# Side-chain swaps in a nanobody modelled against a Thermoprotei sugar phosphate isomerase/epimerase

The target was a sugar phosphate isomerase/epimerase from the archaeal class Thermoprotei, and the sequence used may represent one domain of the protein. Its site was a patchwork of helices, strands and loops that mixed nonpolar and charged side chains. The binder was a nanobody of 119 residues.

Target sequence: MRYAFTTLAYPDLKLPEVIERVKRFGFDAVELRVADDGIHLKPSYPIEKSVKEIIGDIKVSDLAGYARFSSPDDLEREKNIKLAETLILMAHDLGTSGVRVYAGQFKDSPEDAIKRVRNSLNGLAEFAEKNNVVLMIETHDEMAKLDFLLKLIKGLDERIGLVYDPANMIFSGEKHEDVFPKIYTRVKHVHIKDFVVKDGKRLFVRPGRGVVPIKEIVKDLIKVGYQGYISVEWEKMWNRDIEDADVVLPLYLEYLKRCEE

Starting nanobody sequence: EVQLVESGGGLVQPGGSLRLSCAASGFVVISGLTSWVRQAPGKGLEWVATILEVVGSTDYVDSVKGRFTISRDNAKKSLYLQMNSLRAEDTAVYYCAKPRFNQPYGFSRGQGTLVTVSS

Modelled complex:
């Protein structure tokens, strides 16, 4: 099993400091957030030589990009298609094969939103393949519901993968045991985080202290011969009151390795 | 959109009990996190209790802990709030709520059910 963490864990560190954590904690790779705010990389091609030097020989599991395809606004969707193309070129240049994208929140009927997402992804599939990249849509927002996800997959180009985020699916009311058997052949990347409900909200916690069945998930990934990364998604960037990533990331890595036994 | 219908409110003496029900229909799903919120006369909305339905995890505001129980009957797809040892300060309109998709602070809720606790 190969383990990564997302740079979301370190909103206040620069990229060299985050890369140093990959080495220090013994992760196999880093999942790079690529966004307009430059934390930790802007979506821009070609990639600056200094960025490649900072990364060095550390593996990049994927680019976590923010392209979204559900909008009914044609101009907005076209901008996101161009963003996805830029991300694909960046991933190729960095020697990683994964680009995470979103549907985005649905702004109209689910049927129309899903169709636009499917058409956008299908239209990008050949360009991604030519660049040795797999576009991976994350189970997030409305796409964290199994029935919508299955409707998307019907007619989806077989070259398009999924980022499976079981915490988001559980939050949306789905169970790992109901979801995973129906989607596992498309899963190319996995996000792991644990949580409890506290004060009416999700609170991200150390592994094994929440409601996410991490042990079962790891065992099921092994059972189906999963070859991708498991990336710890510690969302410190969005939840500044959760525990320090320097404490939690080593705990997640140790826990995940023990789940393999 | 989801349609939520609350019921079970009424007039009760201090120390009494009520069981509120929430029925959901006509749905576009957003979250498996369902809450009871309440609005006392002249006050804003207060969060009361939450259940994460798929795993049954619950949480309560401190003022109702030990007195109120949120639960779900998955077979009937009904949500309940059992309210025991009622106090005058529990007087409010009670709503069941689900966070609305694409609105960070928005909730889908019904018209509510009035609970009056008075001697």
């Amino acid at each position: 099993m190969r383990y990564a963490f997302t740079t979301l864990a370190y909103p206040d560190l620069k990229l060299p400091e985050v890369i140093e954590r990959v080495k220090r904690f013994g992760f196999d790779a880093v999942e790079l957030r690529v966004a307009d705010d430059g934390i930790h990389l802007k979506p821009s091609y070609p990639i600056e030589k200094s960025v490649k030097e900072i990364i060095g020989d550390i593996k990049v599991s994927d680019l976590a990009g923010y392209a979204r395809f559900s909008s009914p606004d044609d101009l907005e969707r076209e901008k996101n298609i161009k963003l996805a193309e830029t991300l694909i070129l960046m991933a190729h240049d960095l020697g990683t094969s994964g680009v995470r994208v979103y549907a985005g929140q649905f702004k109209d009927s689910p049927e129309d939103a899903i169709k636009r997402v499917r058409n956008s992804l299908n239209g990008l599939a050949e360009f991604a393949e030519k660049n040795n990249v797999v576009l991976m849509i994350e189970t997030h927002d409305e796409m964290a519901k199994l029935d919508f996800l299955l409707k998307l997959i019907k007619g989806l180009d077989e070259r398009i993968g999924l980022v499976y985020d079981p915490a988001n699916m559980i939050f949306s009311g789905e169970k790992h045991e109901d979801v995973f058997p129906k989607i596992y052949t498309r899963v190319k990347h996995v996000h792991i985080k644990d949580f409890v409900v506290k004060d009416g909200k999700r609170l991200f916690v150390r592994p094994g202290r929440g409601v996410v069945p991490i042990k079962e998930i790891v065992k099921d990934l092994i059972k189906v011969g999963y070859q991708g990364y498991i990336s710890v998604e510690w969302e410190k960037m969005w939840n500044r009151d959760i525990e320090d990533a320097d404490v939690v990331l080593p705990l997640y890595l140790e826990y995940l390795k023990r789940c393999e036994e | 959109e989801v349609q939520l219908v609350e019921s079970g409110g009424g007039l009760v003496q201090p120390g009494g009990s009520l069981r509120l029900s929430c029925a959901a229909s006509g749905f576009v799903v957003i979250s498996g996190l369902t809450s009871w919120v309440r609005q006392a006369p002249g006050k804003g909305l207060e969060w009361v209790a939450t259940i994460l339905e798929v795993v049954g995890s619950t949480d309560y505001v401190d003022s109702v802990k030990g007195r109120f129980t949120i639960s779900r009957d998955n077979a009937k797809k009904s949500l309940y709030l059992q309210m025991n040892s009622l106090r005058a300060e529990d007087t409010a309109v009670y709503y069941c709520a689900k966070p609305r998709f694409n609105q960070p602070y928005g909730f889908s809720r019904g018209q509510g059910t009035l609970v009056t606790v008075s001697s």

On the target, the site included I170, F171 and K145 in helices, F195, V197, K201 and R202 in strands, and H140, D141, G173, K175 and D199 in loops. In the starting complex, the nanobody's first binding loop, CDR1, met target F171. CDR2 covered target I170, F195, V197 and V211, CDR3 reached target D141 and Q105, and framework residue W47 lay against target D199 and G200.

All structures and outcomes described here were predicted computationally, and none was measured in the laboratory. Each mutant was made from the running best, initially the starting nanobody, and compared with it.

1. The first mutant combined V28T and F101Y, and predicted affinity was essentially unchanged. Binder V28 had only grazed target F148, whereas T28 rested against target E142. In CDR3, F101 had contacted target D141, and the tyrosine also reached target H140, N168 and F171. Binder F27 gained contact with target P110 as well. The contacts did not explain why this broader interface brought no benefit, and neither swap was kept.

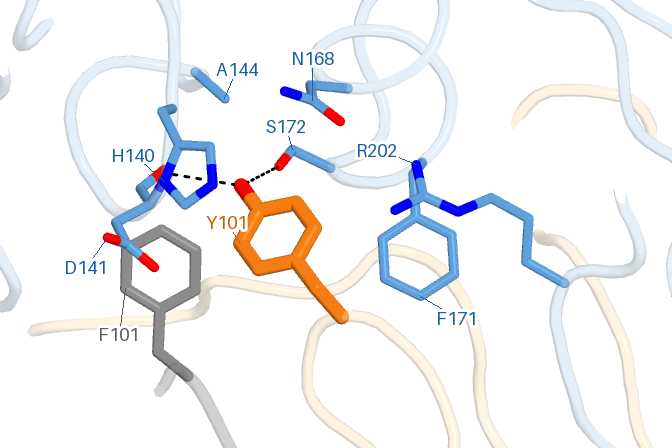
F101Y near target H140, D141, N168 and F171, with the old binder superposed on the new pose; the old side chain is gray, the new one orange and target residues blue. Each close-up shows one of several predicted models, with close polar atoms joined by dashes; only those that persist from model to model count as bonds in the text.

2. With S31T and L52I, the nanobody was predicted to bind about as tightly as before. Threonine firmed up the marginal contact that binder S31 had made with target F171. In CDR2, isoleucine kept the leucine's contact with target V197 but exchanged target F195 for V211. Trading one nonpolar partner for another may have been an even exchange, and the starting nanobody remained the running best.

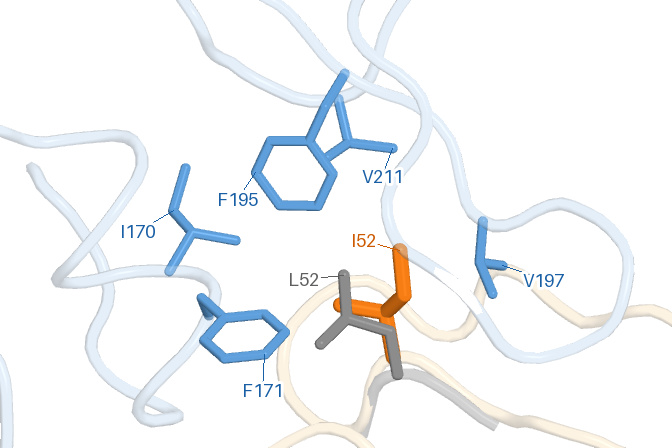
L52I among target I170, F171, F195, V197 and V211.

3. Pairing V29G with V54K left predicted affinity at about the same level. Binder position 29 only skimmed target K145 with either residue. In CDR2, K54 retained the valine's contacts with target G173 and K175, lost I170 and formed a salt bridge with E174. Exposed salt bridges often repay little more than the cost of removing water from their charges, which may have applied here. The pair was set aside.

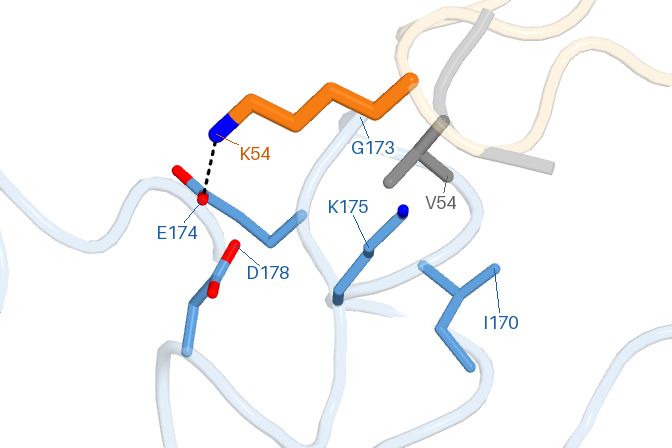
V54K beside target I170, G173, E174 and K175.

4. When G32T and Y105D were introduced together, predicted affinity rose. Binder Y105, in CDR3, had lacked a consistent partner, but D105 formed a salt bridge with target K201. In CDR1, T32 lost the glycine's backbone hydrogen bond to target F171 and made only faint contact there. The nanobody also shifted, bringing its F27, S57 and N102 against target D108, V197 and W238, respectively. The new charge pair was a plausible source of the gain, although this mutant alone could not separate the swaps. It became the running best.

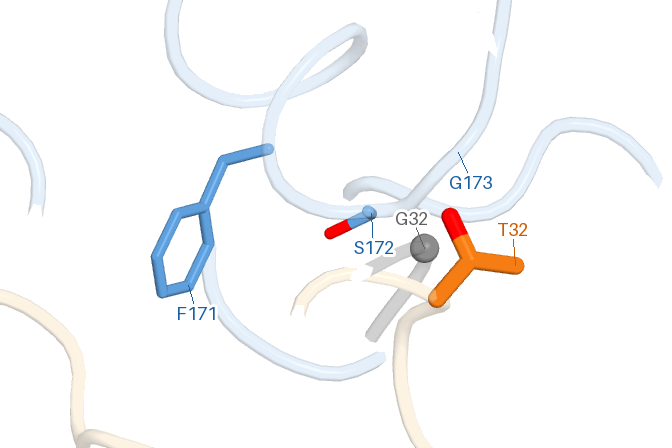
G32T next to target F171, S172 and G173.

5. The mutant carrying V29S and P99L was predicted to bind more weakly. Binder S29 replaced a glancing contact with target F148 by a hydrogen bond to K145, while L99 in CDR3 lay against target F171 as the proline had. Elsewhere, binder R100 gained a hydrogen bond to target Q105, but binder L33, S57 and N102 parted from target F171, V197 and W238, respectively. Proline restricts the backbone, so its removal may have loosened CDR3 and its neighbours. Both swaps were dropped.

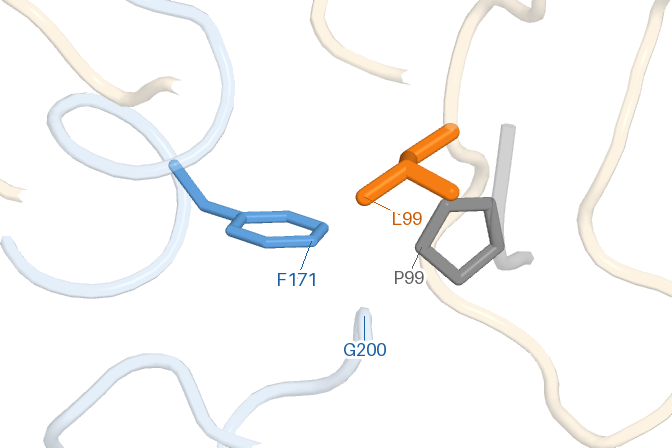
P99L with target F171 and G200.

6. Predicted affinity fell with F27N and D59T. The ring of binder F27, in CDR1, had lain along target D108, S109 and P110, whereas the smaller, polar asparagine scarcely reached P110. In CDR2, D59 had hydrogen-bonded to the backbone of target D199 while sitting close to its negative charge. Threonine removed the likely repulsion but also the bond, and binder S57 left target V197. Either swap could have been responsible, and the running best stood.

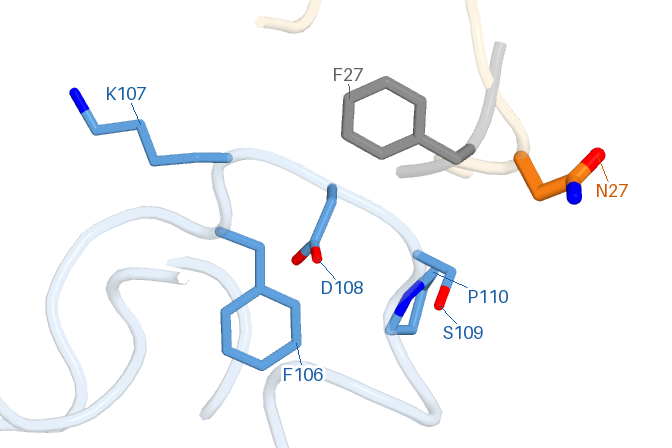
F27N alongside target D108, S109 and P110.

7. The swaps L52N and V54I, both in CDR2, lowered predicted affinity. Binder L52 had nestled among target I170, F171, F195 and V197, and binder V54 had met target G173 and K175. Neither replacement held a stable contact. The interface rearranged, with binder W47, V55 and S57 losing contacts while L33, F101 and F107 found new ones at target G200 or R202. A polar amide probably suited the hydrophobic patch poorly, though V54I may have contributed. Neither swap was retained.

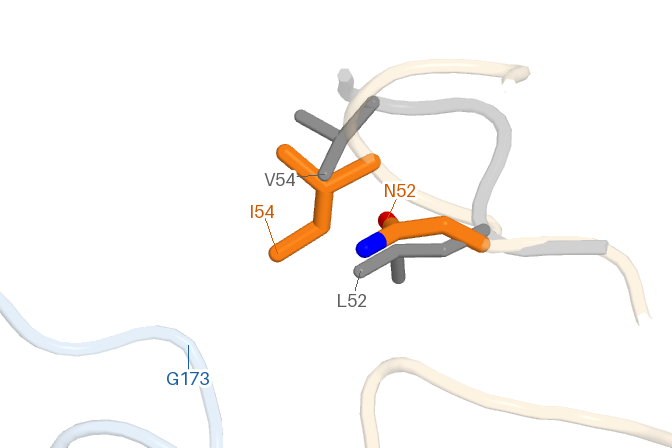
L52N and V54I near target G173, with the old binder superposed on the new pose.

8. With the single swap L33D, predicted affinity fell sharply. Binder L33, in CDR1, had rested on target F171 and V197. No reliable arrangement of the complex was obtained for the mutant, so its contacts could not be described. The likely cause was the cost of placing a carboxylate against nonpolar side chains that could not replace its surrounding water. Leucine stayed in the running best.

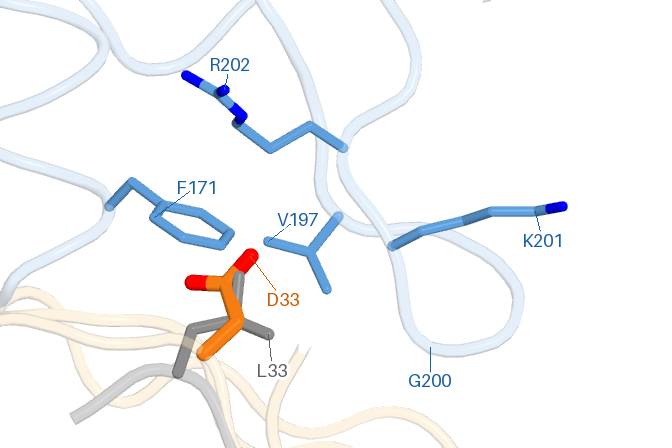
L33D near target F171 and V197, with the mutant superposed on the earlier design's pose.

9. A mutant with V29D and S57V was predicted to bind more tightly. Binder V29 had brushed target F148, while D29 settled against target K145, placing an acid beside a base. In CDR2, V57 kept the serine's contact with target V197 but offered it a nonpolar surface. Binder T32 and Q103 gained contacts with target K145 and W238, respectively, and binder D105 formed a salt bridge with target R202. Against this, binder L52 drew away from target F195 and V197, and binder D59 lost its hydrogen bond. Both swaps made chemical sense, but their shares of the gain were unresolved. They were carried forward together.

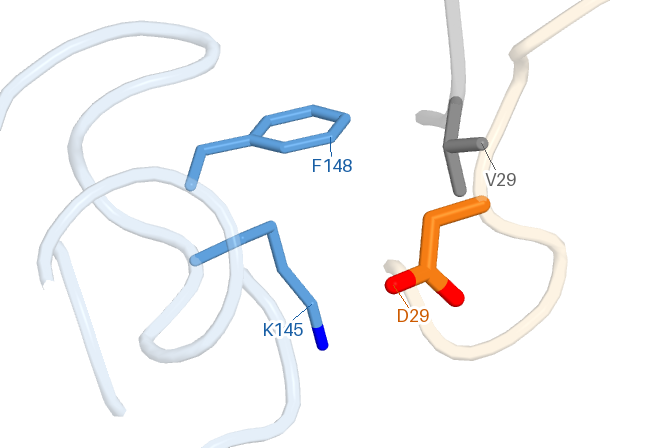
V29D beside target K145 and F148.

10. V57M was then made alone, and predicted affinity fell. Both residues contacted target V197, so the contacts offered no direct explanation. The compact, branched valine may have fitted this spot better than a long, flexible methionine, which gives up more freedom on binding. The running best kept V57.

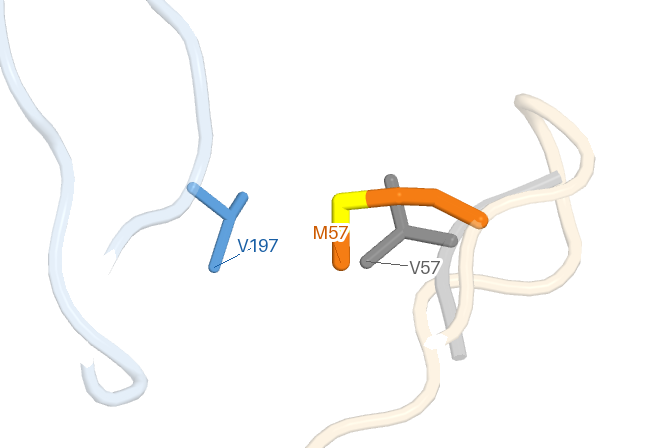
V57M next to target V197.

11. The CDR3 swaps K98E and Q103R gave weaker predicted binding. Binder K98 had made a fleeting contact with target E142, and binder Q103 had both leaned on and hydrogen-bonded to target W238. Neither new residue found a lasting partner. Binder L52 regained target F195, but the salt bridge from binder D105 to target R202 disappeared. Reversing a charge near an acidic residue and losing the tryptophan contact were both plausible costs, and the mutant was discarded.

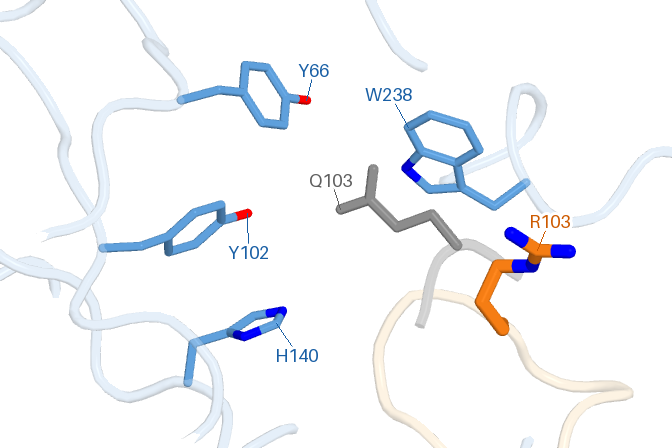
Q103R near target Y102, H140 and W238.

12. Combining S31Q with P99Y made predicted affinity fall. Binder S31 had hydrogen-bonded to target K145, whereas glutamine merely lay against it, and binder T32 lost contact with the same lysine. Binder Y99 preserved the contact with target F171 and added a hydrogen bond to R202. Both mutants lacking P99 had thus fared worse, consistent with a structural role for the proline, although each carried a second swap. The running best was unaltered.

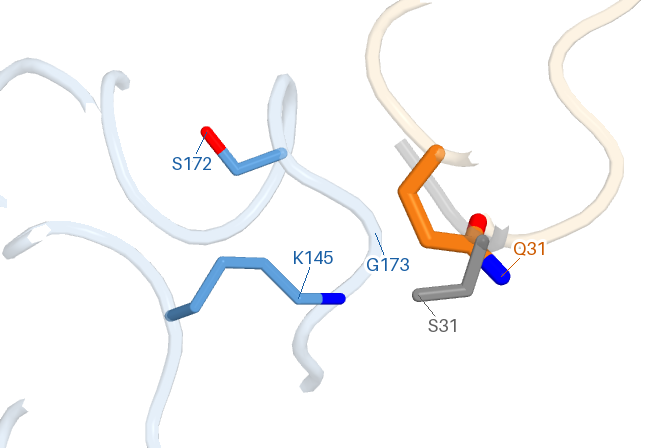
S31Q with target K145, S172 and G173.

13. On its own, S31A made no appreciable difference to predicted affinity. Alanine gave up the serine's hydrogen bond to target K145 and only brushed target K145 and S172. That bond therefore seemed to be worth little, which suggested that the preceding loss arose from glutamine's bulk or from P99Y. Serine was retained.

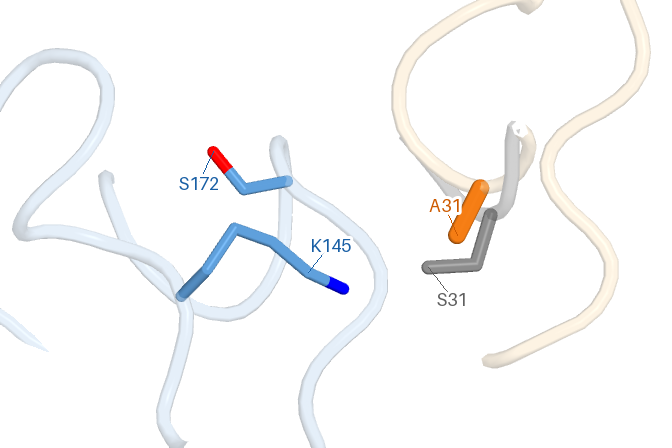
S31A beside target K145 and S172.

14. With T50S and V54H in CDR2, the nanobody was predicted to bind more weakly. Serine, lacking threonine's methyl group, kept little of the contact with target G200. Binder H54 stayed against target G173 and K175 and added hydrogen bonds to the backbone of I170 and E174. Binder L33 gained a backbone hydrogen bond to target F171, and binder D105 switched from target R202 to K201, but binder T32 and Q103 lost their packing against target K145 and W238. The added bonds apparently did not offset the costs, and neither swap was adopted.

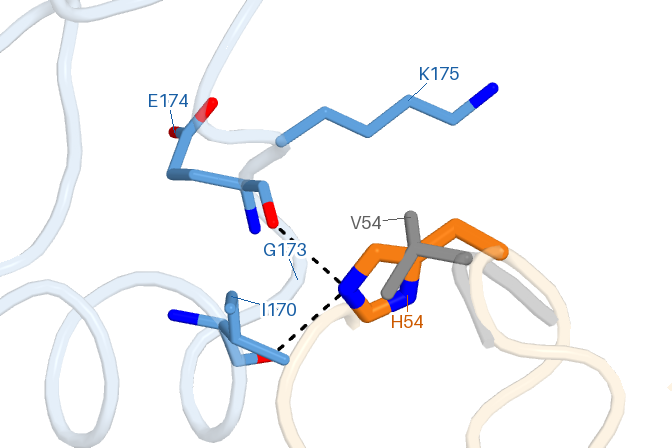
V54H among target I170, G173, E174 and K175.

15. The swap T32G restored the starting residue, and predicted affinity rose. Binder T32 had rested against target K145, whereas glycine only skirted target F171, S172 and G173. The gains lay with its neighbours: binder S31 hydrogen-bonded to the backbone of target S172, and binder L33 made a backbone hydrogen bond with target F171 and contacted V197. Some CDR3 contacts with target W238, R202 and G200 were lost. Removing the branched side chain probably let CDR1 fit the target backbone more closely. This mutant became the running best, and it implied that Y105D had supplied the gain in the fourth mutant.

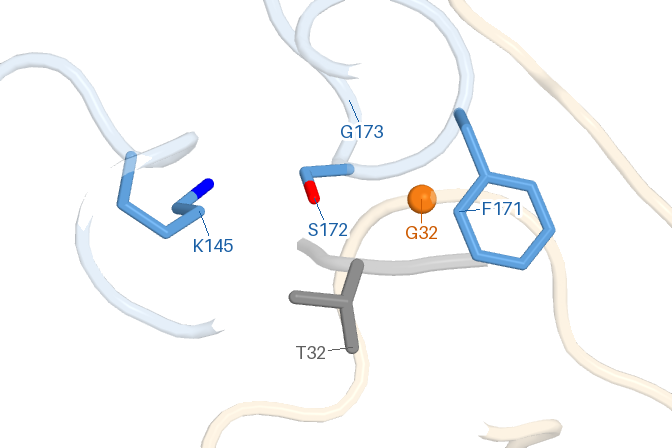
T32G near target K145, F171, S172 and G173.

16. The mutant bearing V54L and F101W was predicted to bind far more weakly. Binder L54 kept target G173 but lost K175, and binder W101 kept target D141, N168 and F171 but lost H140. In CDR1, D29 lost a salt bridge with target K145, and S31 lost its hydrogen bonds to target K145 and S172, although binder G32 and D59 gained hydrogen bonds to the target backbone. The larger side chains may have displaced CDR1, but the effect could not be assigned to either swap. Both were rejected.

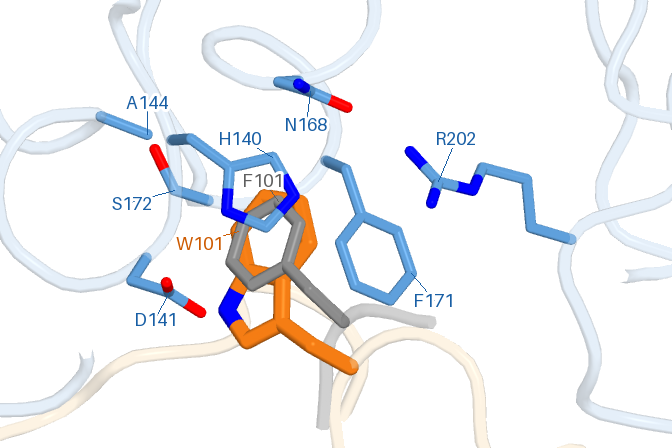
F101W among target H140, D141, N168 and F171.

The best design overall was the fifteenth mutant, which differed from the start by V29D, S57V and Y105D and was predicted to bind far more tightly, with a confidently modelled interface.

Final nanobody sequence: EVQLVESGGGLVQPGGSLRLSCAASGFVDISGLTSWVRQAPGKGLEWVATILEVVGVTDYVDSVKGRFTISRDNAKKSLYLQMNSLRAEDTAVYYCAKPRFNQPDGFSRGQGTLVTVSS

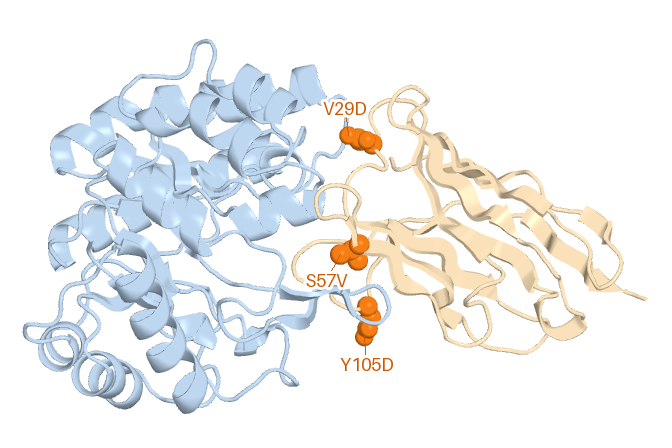
The whole final complex, with the target in pale blue, the binder in pale orange and side chains that differ from the start as orange spheres.

Taken together, the predictions favored a binder that covered the target's hydrophobic I170, F171, F195, V197 and V211 with moderately sized nonpolar side chains: leucine at binder positions 33 and 52, and valine at 55 and 57. Binder P99 and F101 completed the cover of target F171, and the aromatic binder F27 lay along target D108 to P110. Around this core, the favored design placed aspartates at binder positions 29 and 105, opposite target K145 and K201. Glycine was preferred to threonine at binder position 32, while position 31 accepted either serine or alanine.

The clearest things to avoid were an acid at binder position 33 and a long methionine at 57. Paired swaps also argued, less directly, against asparagine at binder positions 27 and 52, against replacing P99 or Q103, and against combining leucine at 54 with tryptophan at 101. Extra contacts alone did not reliably raise predicted affinity, which was highest when complementary charges surrounded a closely fitted nonpolar core.